Side-chain swaps in an antibody against an aspartyl/asparaginyl beta-hydroxylase domain

The target is an aspartyl/asparaginyl beta-hydroxylase domain-containing protein from Alphaproteobacteria: MDIGVPIRPLGEVDAKPLIDKVKSLDAEVWNSCDLRQKAYDVHSDTKSIVLLFARGWPNVRVEQYPGWPHLAREAVPLMADIIKKHYTDGGSIIRAMVANLVKGGTISEHYDAAPSFKYGHRIHVPLQTNDKVRFLIEGKRHIMKVGEAYEINNLKDHAVYNEGDEDRYHLVFDYVPPEVA

The starting antibody Fv has a heavy chain (HC) and a light chain (LC), each numbered sequentially: VH: EVQLVQSGAEVKKPGASVKVSCKASGYTLTDDWMHWVRQAPGQGLEWIGGIDPKDGDTKYRQKFQGRVTMTADTSTSTVYMELSSLRSEDTAVYYCARQEEDYTEWSEINAIDVWGQGTLVTVSS VL: DVQVTQSPSSLSASVGDRVTITCRSSQSSSEPNEPGSISWYLHKPGKAPQLLIYEEKKRASGVPDRFSGSGSGTDFTLTISSLQPEDFATYYCMQNVRYPFTFGQGTKVEIK

All structures here are computer models, and all effects on binding are predicted from them rather than measured.

What would you expect HC D102E + LC S37D to do to the strength of binding, if anything?

Prediction: Probably weaken it. In the parent sequence, meaning the best design so far, HC D102 touches target Q37 and hydrogen-bonds to the backbone of target K38, while LC S37 rests against target P115. The variant cannot be placed reliably on the target, and neither swap can be blamed alone.

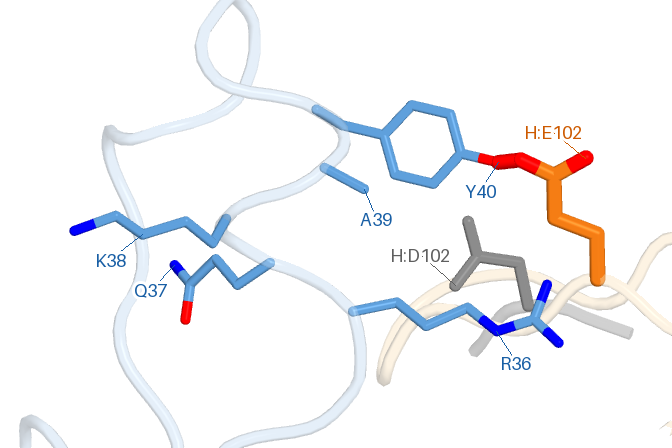
HC D102E near target R36 through Y40, with the old side chain gray, the new one orange and target residues blue. The close-ups each come from a single predicted structure, whose polar contacts are dashed; the text counts only contacts that most of the models share.

Is binding to the target diminished in the LC K57M variant?

Prediction: Yes, diminished. The lysine lies against target Y111. Methionine offers similar reach without the charge, but the variant's modelled placement is too uncertain to show whether charge is the issue.

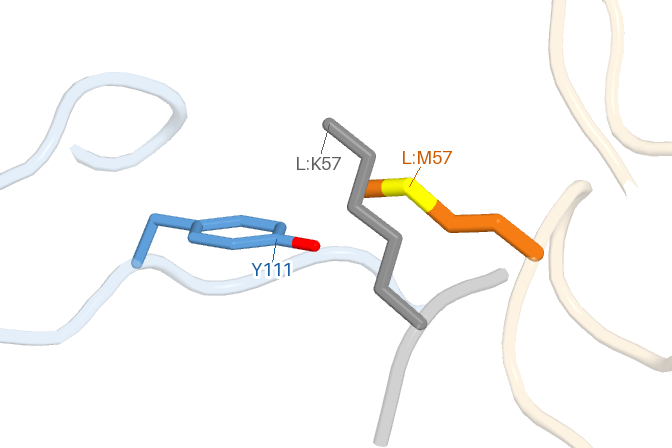
LC K57M beside target Y111.

Does HC E100F + HC E101D weaken or strengthen the association with the target?

Prediction: Strengthens it, and this becomes the parent sequence. Both positions lie in CDR-H3, the third HC binding loop. HC E100 has no stable partner, whereas phenylalanine settles against target R36, A39 and Y40, a plausible home for an aromatic ring. The shorter HC D101 keeps a hydrogen bond to the backbone of target G56, loses that to W57, and moves its own backbone bond from target K38 to R36. HC D32 also gains a salt bridge to target R36. This variant alone cannot divide the credit.

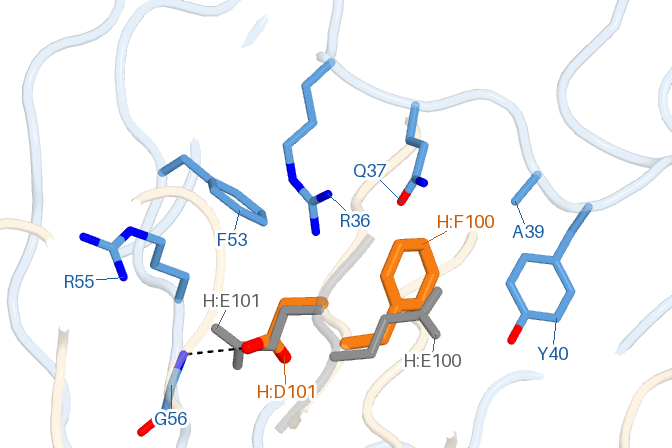
HC E100F + HC E101D among target R36, A39, Y40, F53, R55 and G56.

If you tried LC K58L, what outcome for binding would you anticipate?

Prediction: Essentially no change, so lysine stays. From CDR-L2, it touches target Y111, hydrogen-bonds to that residue's backbone and forms a salt bridge with target D112. Leucine keeps none of this. New contacts from HC D102 to target R36 and Q37 may compensate.

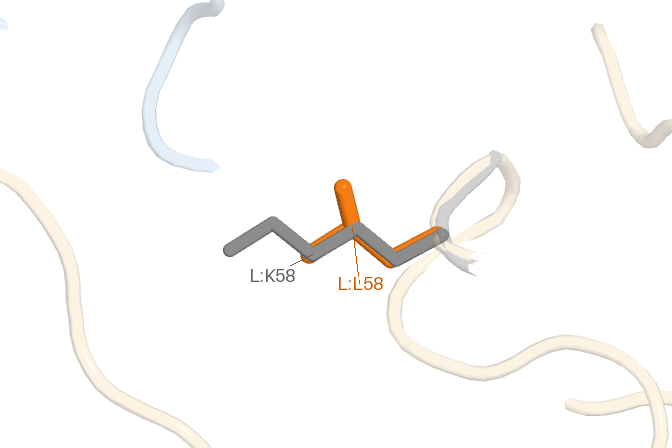
LC K58L, with the old binder overlaid on the new pose.

Which label fits HC W106L + LC E55Y: beneficial, detrimental or neutral?

Prediction: Detrimental. HC W106 lies against target I107, H110 and H158. In the variant the antibody shifts, and leucine meets target F53, R95, M97 and V172 instead. LC Y55 stays by target A113 and A114, as the glutamate does. Losing the broad indole ring may be costly, but either swap could be responsible.

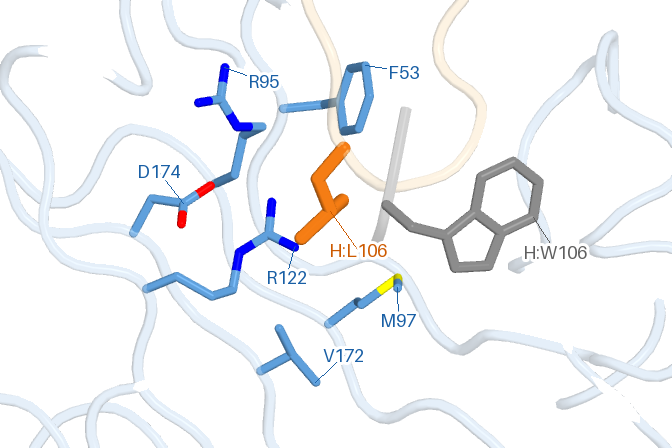
HC W106L near target F53, R95, M97 and V172, with the old binder overlaid on the new pose.

What would you expect HC D101E to do to binding?

Prediction: Probably strengthen it, and the swap is carried forward. Glutamate regains the hydrogen bond to the backbone of target W57 while keeping that to G56, presumably because its extra methylene supplies the reach. The parent sequence now differs from the start only by HC E100F, which isolates phenylalanine as a predicted gain.

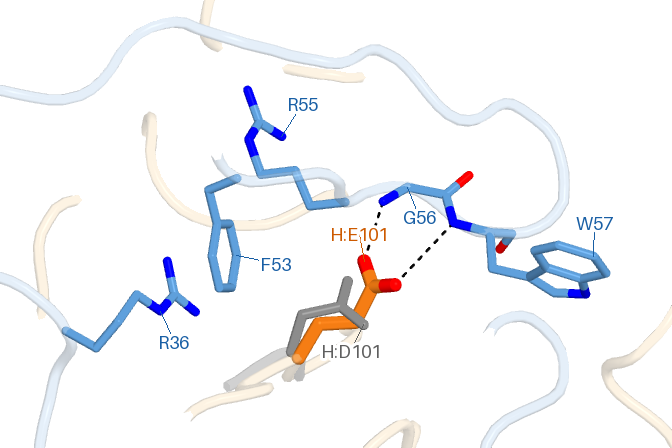
HC D101E beside target R36, F53, R55, G56 and W57.

Is binding diminished in the HC N110S variant?

Prediction: Yes, greatly. The asparagine only grazes target W57, A114 and P115, and serine grazes W57 alone. Yet the antibody shifts, and HC D57 loses its salt bridge to target R61. Such light contacts explain little; the asparagine may help hold CDR-H3 in shape.

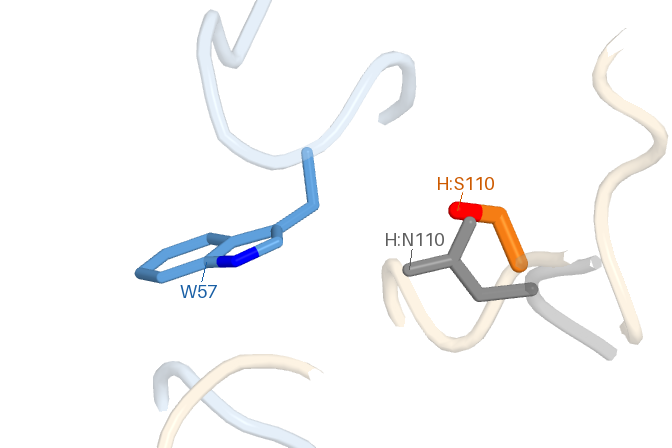
HC N110S near target W57, with the old binder overlaid on the new pose.

Does HC E101W weaken or strengthen the association?

Prediction: Weakens it sharply. Tryptophan still touches target G56 and W57, but the hydrogen bonds to their backbone disappear, as does the backbone bond to target R36. Together with the aspartate result, this suggests that the target loop needs a hydrogen-bond acceptor with enough reach, and that bulk is no substitute.

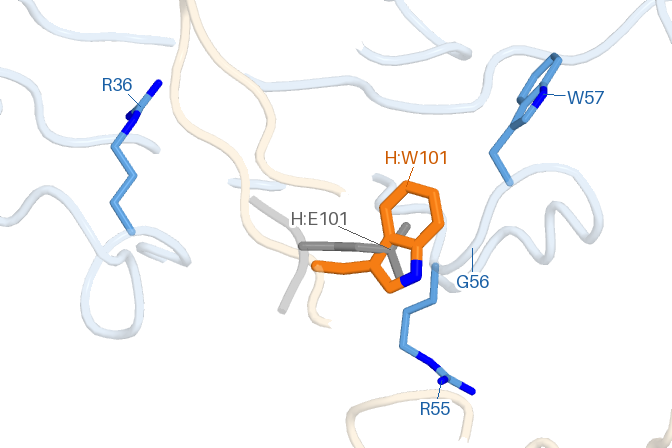
HC E101W beside target R36, R55, G56 and W57.

If you tried HC E105D, what would you anticipate?

Prediction: A steep decline. The glutamate extends along target A99, I107 and H124 to form a salt bridge with R168, and its backbone bonds to target H110. Aspartate gives all this up and bonds to target T46. The charge is unchanged, so the likely problem is a side chain too short to reach the arginine.

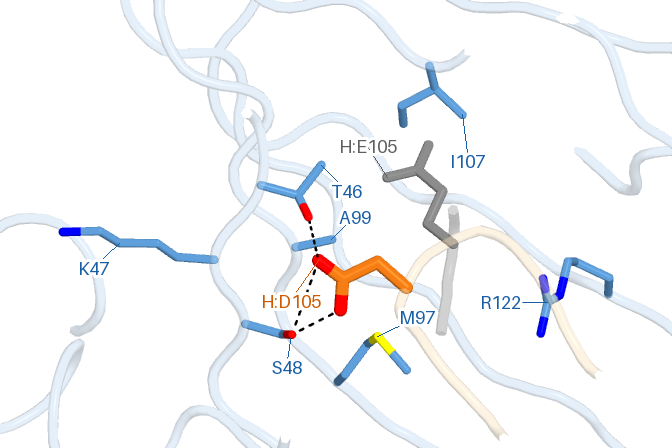
HC E105D among target T46, K47, S48, A99 and I107.

Would you call HC D113Y beneficial, detrimental or neutral?

Prediction: Neutral, and the parent sequence stands. Near the end of CDR-H3, the aspartate touches and hydrogen-bonds to target Y40. Tyrosine keeps the contact without the bond, its ring perhaps making up the difference.

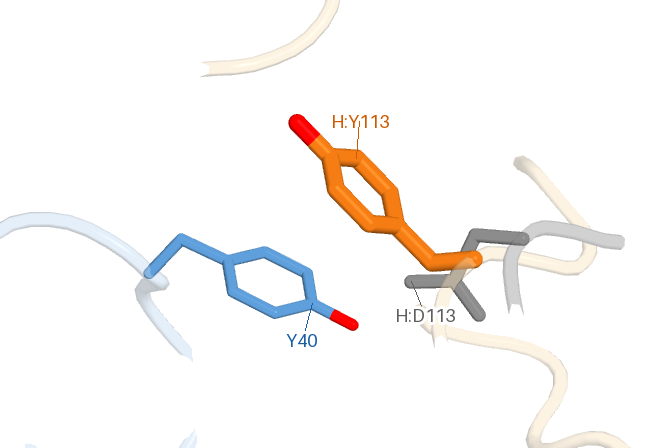
HC D113Y beside target Y40.

What, if anything, would you expect HC E108D to do to binding?

Prediction: Probably strengthen it, and the swap joins the parent sequence. Both acids hydrogen-bond to the backbone of target A113 and A114, touch F117 and sit near the like-charged target D112. Aspartate loses the packing against target A114, while HC D31 gains a backbone bond to target R55. These differences do not clearly explain the gain, though a shorter side chain may give up less freedom to make the same bonds.

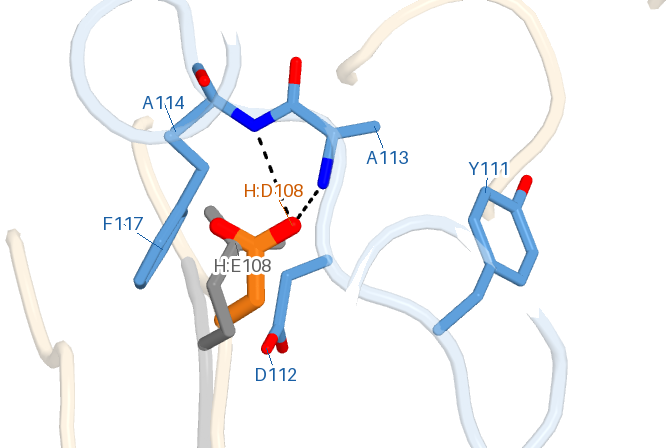
HC E108D beside target Y111, D112, A113, A114 and F117.

Is binding diminished in the LC E56R variant?

Prediction: Yes, diminished. This CDR-L2 glutamate just brushes target K118, whereas arginine brushes target Y111. Elsewhere, HC D113 loses its hydrogen bond to target Y40. Reversing the charge near a lysine may turn mild attraction into repulsion.

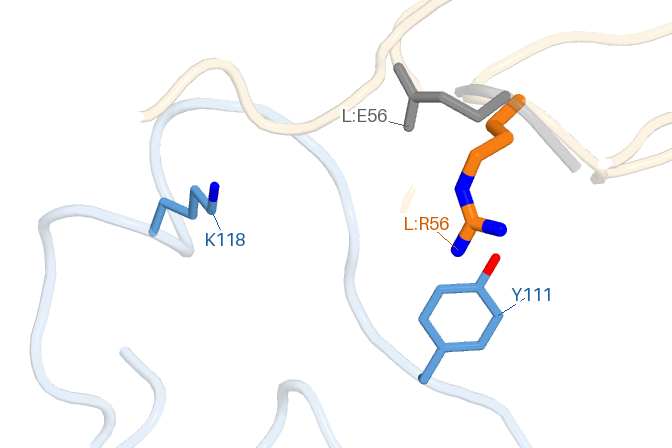
LC E56R near target Y111 and K118.

Does LC K58I weaken or strengthen the association?

Prediction: Weakens it severely. Isoleucine loses the lysine's hold on target Y111, and HC T30 and HC D31 lose their backbone bonds to target R55. Leucine also lets go of target Y111 at no evident cost, so that loss is not a sufficient explanation. Isoleucine's branching next to the backbone may disturb the loop, or the changed parent sequence may be less tolerant.

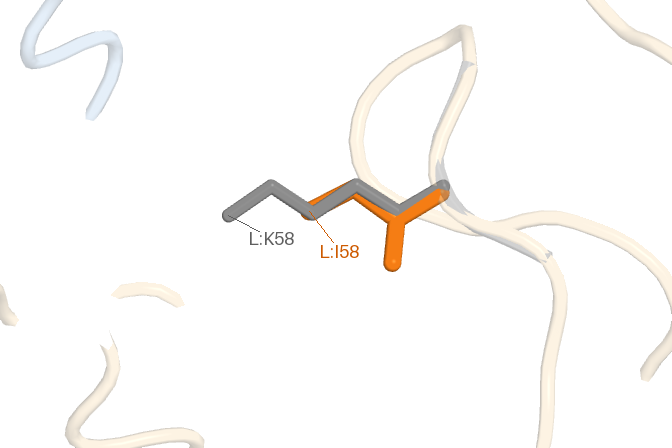
LC K58I, with the old binder overlaid on the new pose.

If you tried LC P35F, what outcome would you anticipate?

Prediction: Essentially no change, so proline stays. From CDR-L1, it nestles against target P115, K118 and Y119, while phenylalanine only skims K118. The contacts do not explain why this loss is tolerated.

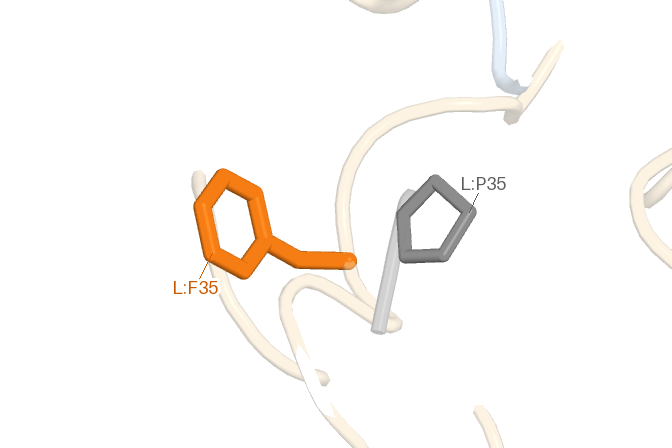
LC P35F, with the old binder overlaid on the new pose.

The best design overall carries HC E100F + HC E108D, has a confidently modelled interface, and is predicted to bind far better than the start: VH: EVQLVQSGAEVKKPGASVKVSCKASGYTLTDDWMHWVRQAPGQGLEWIGGIDPKDGDTKYRQKFQGRVTMTADTSTSTVYMELSSLRSEDTAVYYCARQFEDYTEWSDINAIDVWGQGTLVTVSS VL: DVQVTQSPSSLSASVGDRVTITCRSSQSSSEPNEPGSISWYLHKPGKAPQLLIYEEKKRASGVPDRFSGSGSGTDFTLTISSLQPEDFATYYCMQNVRYPFTFGQGTKVEIK

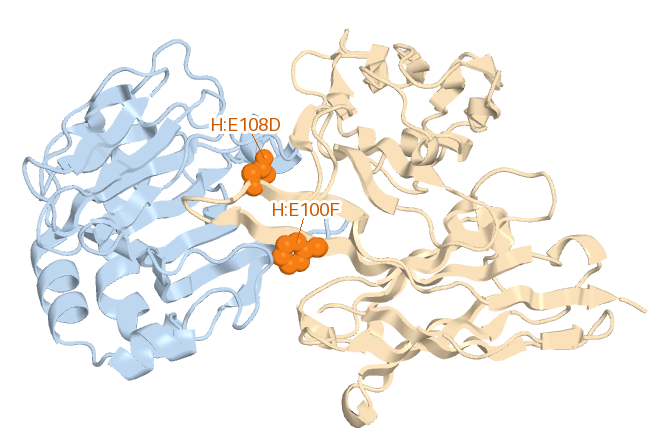
The final complex, with the target pale blue, the binder pale orange and the side chains from HC E100F + HC E108D as orange spheres.

What, then, does this target want from a binder? The predictions favor an interface centered on CDR-H3, with an aromatic ring at HC 100 against target R36, A39 and Y40. They also favor acids of particular lengths: glutamate at HC 101 for the backbone of target G56 and W57, glutamate at HC 105 for target R168, and aspartate at HC 108 for the backbone of target A113 and A114. Around these, they support keeping HC N110, LC E56, LC K57 and, less certainly, HC W106.

The predictions argue against tryptophan at HC 101, shorter side chains at HC 105 or HC 110, arginine at LC 56 and isoleucine at LC 58. They also warn against treating aspartate and glutamate as interchangeable, since the preferred length changes from one position to the next within a single loop.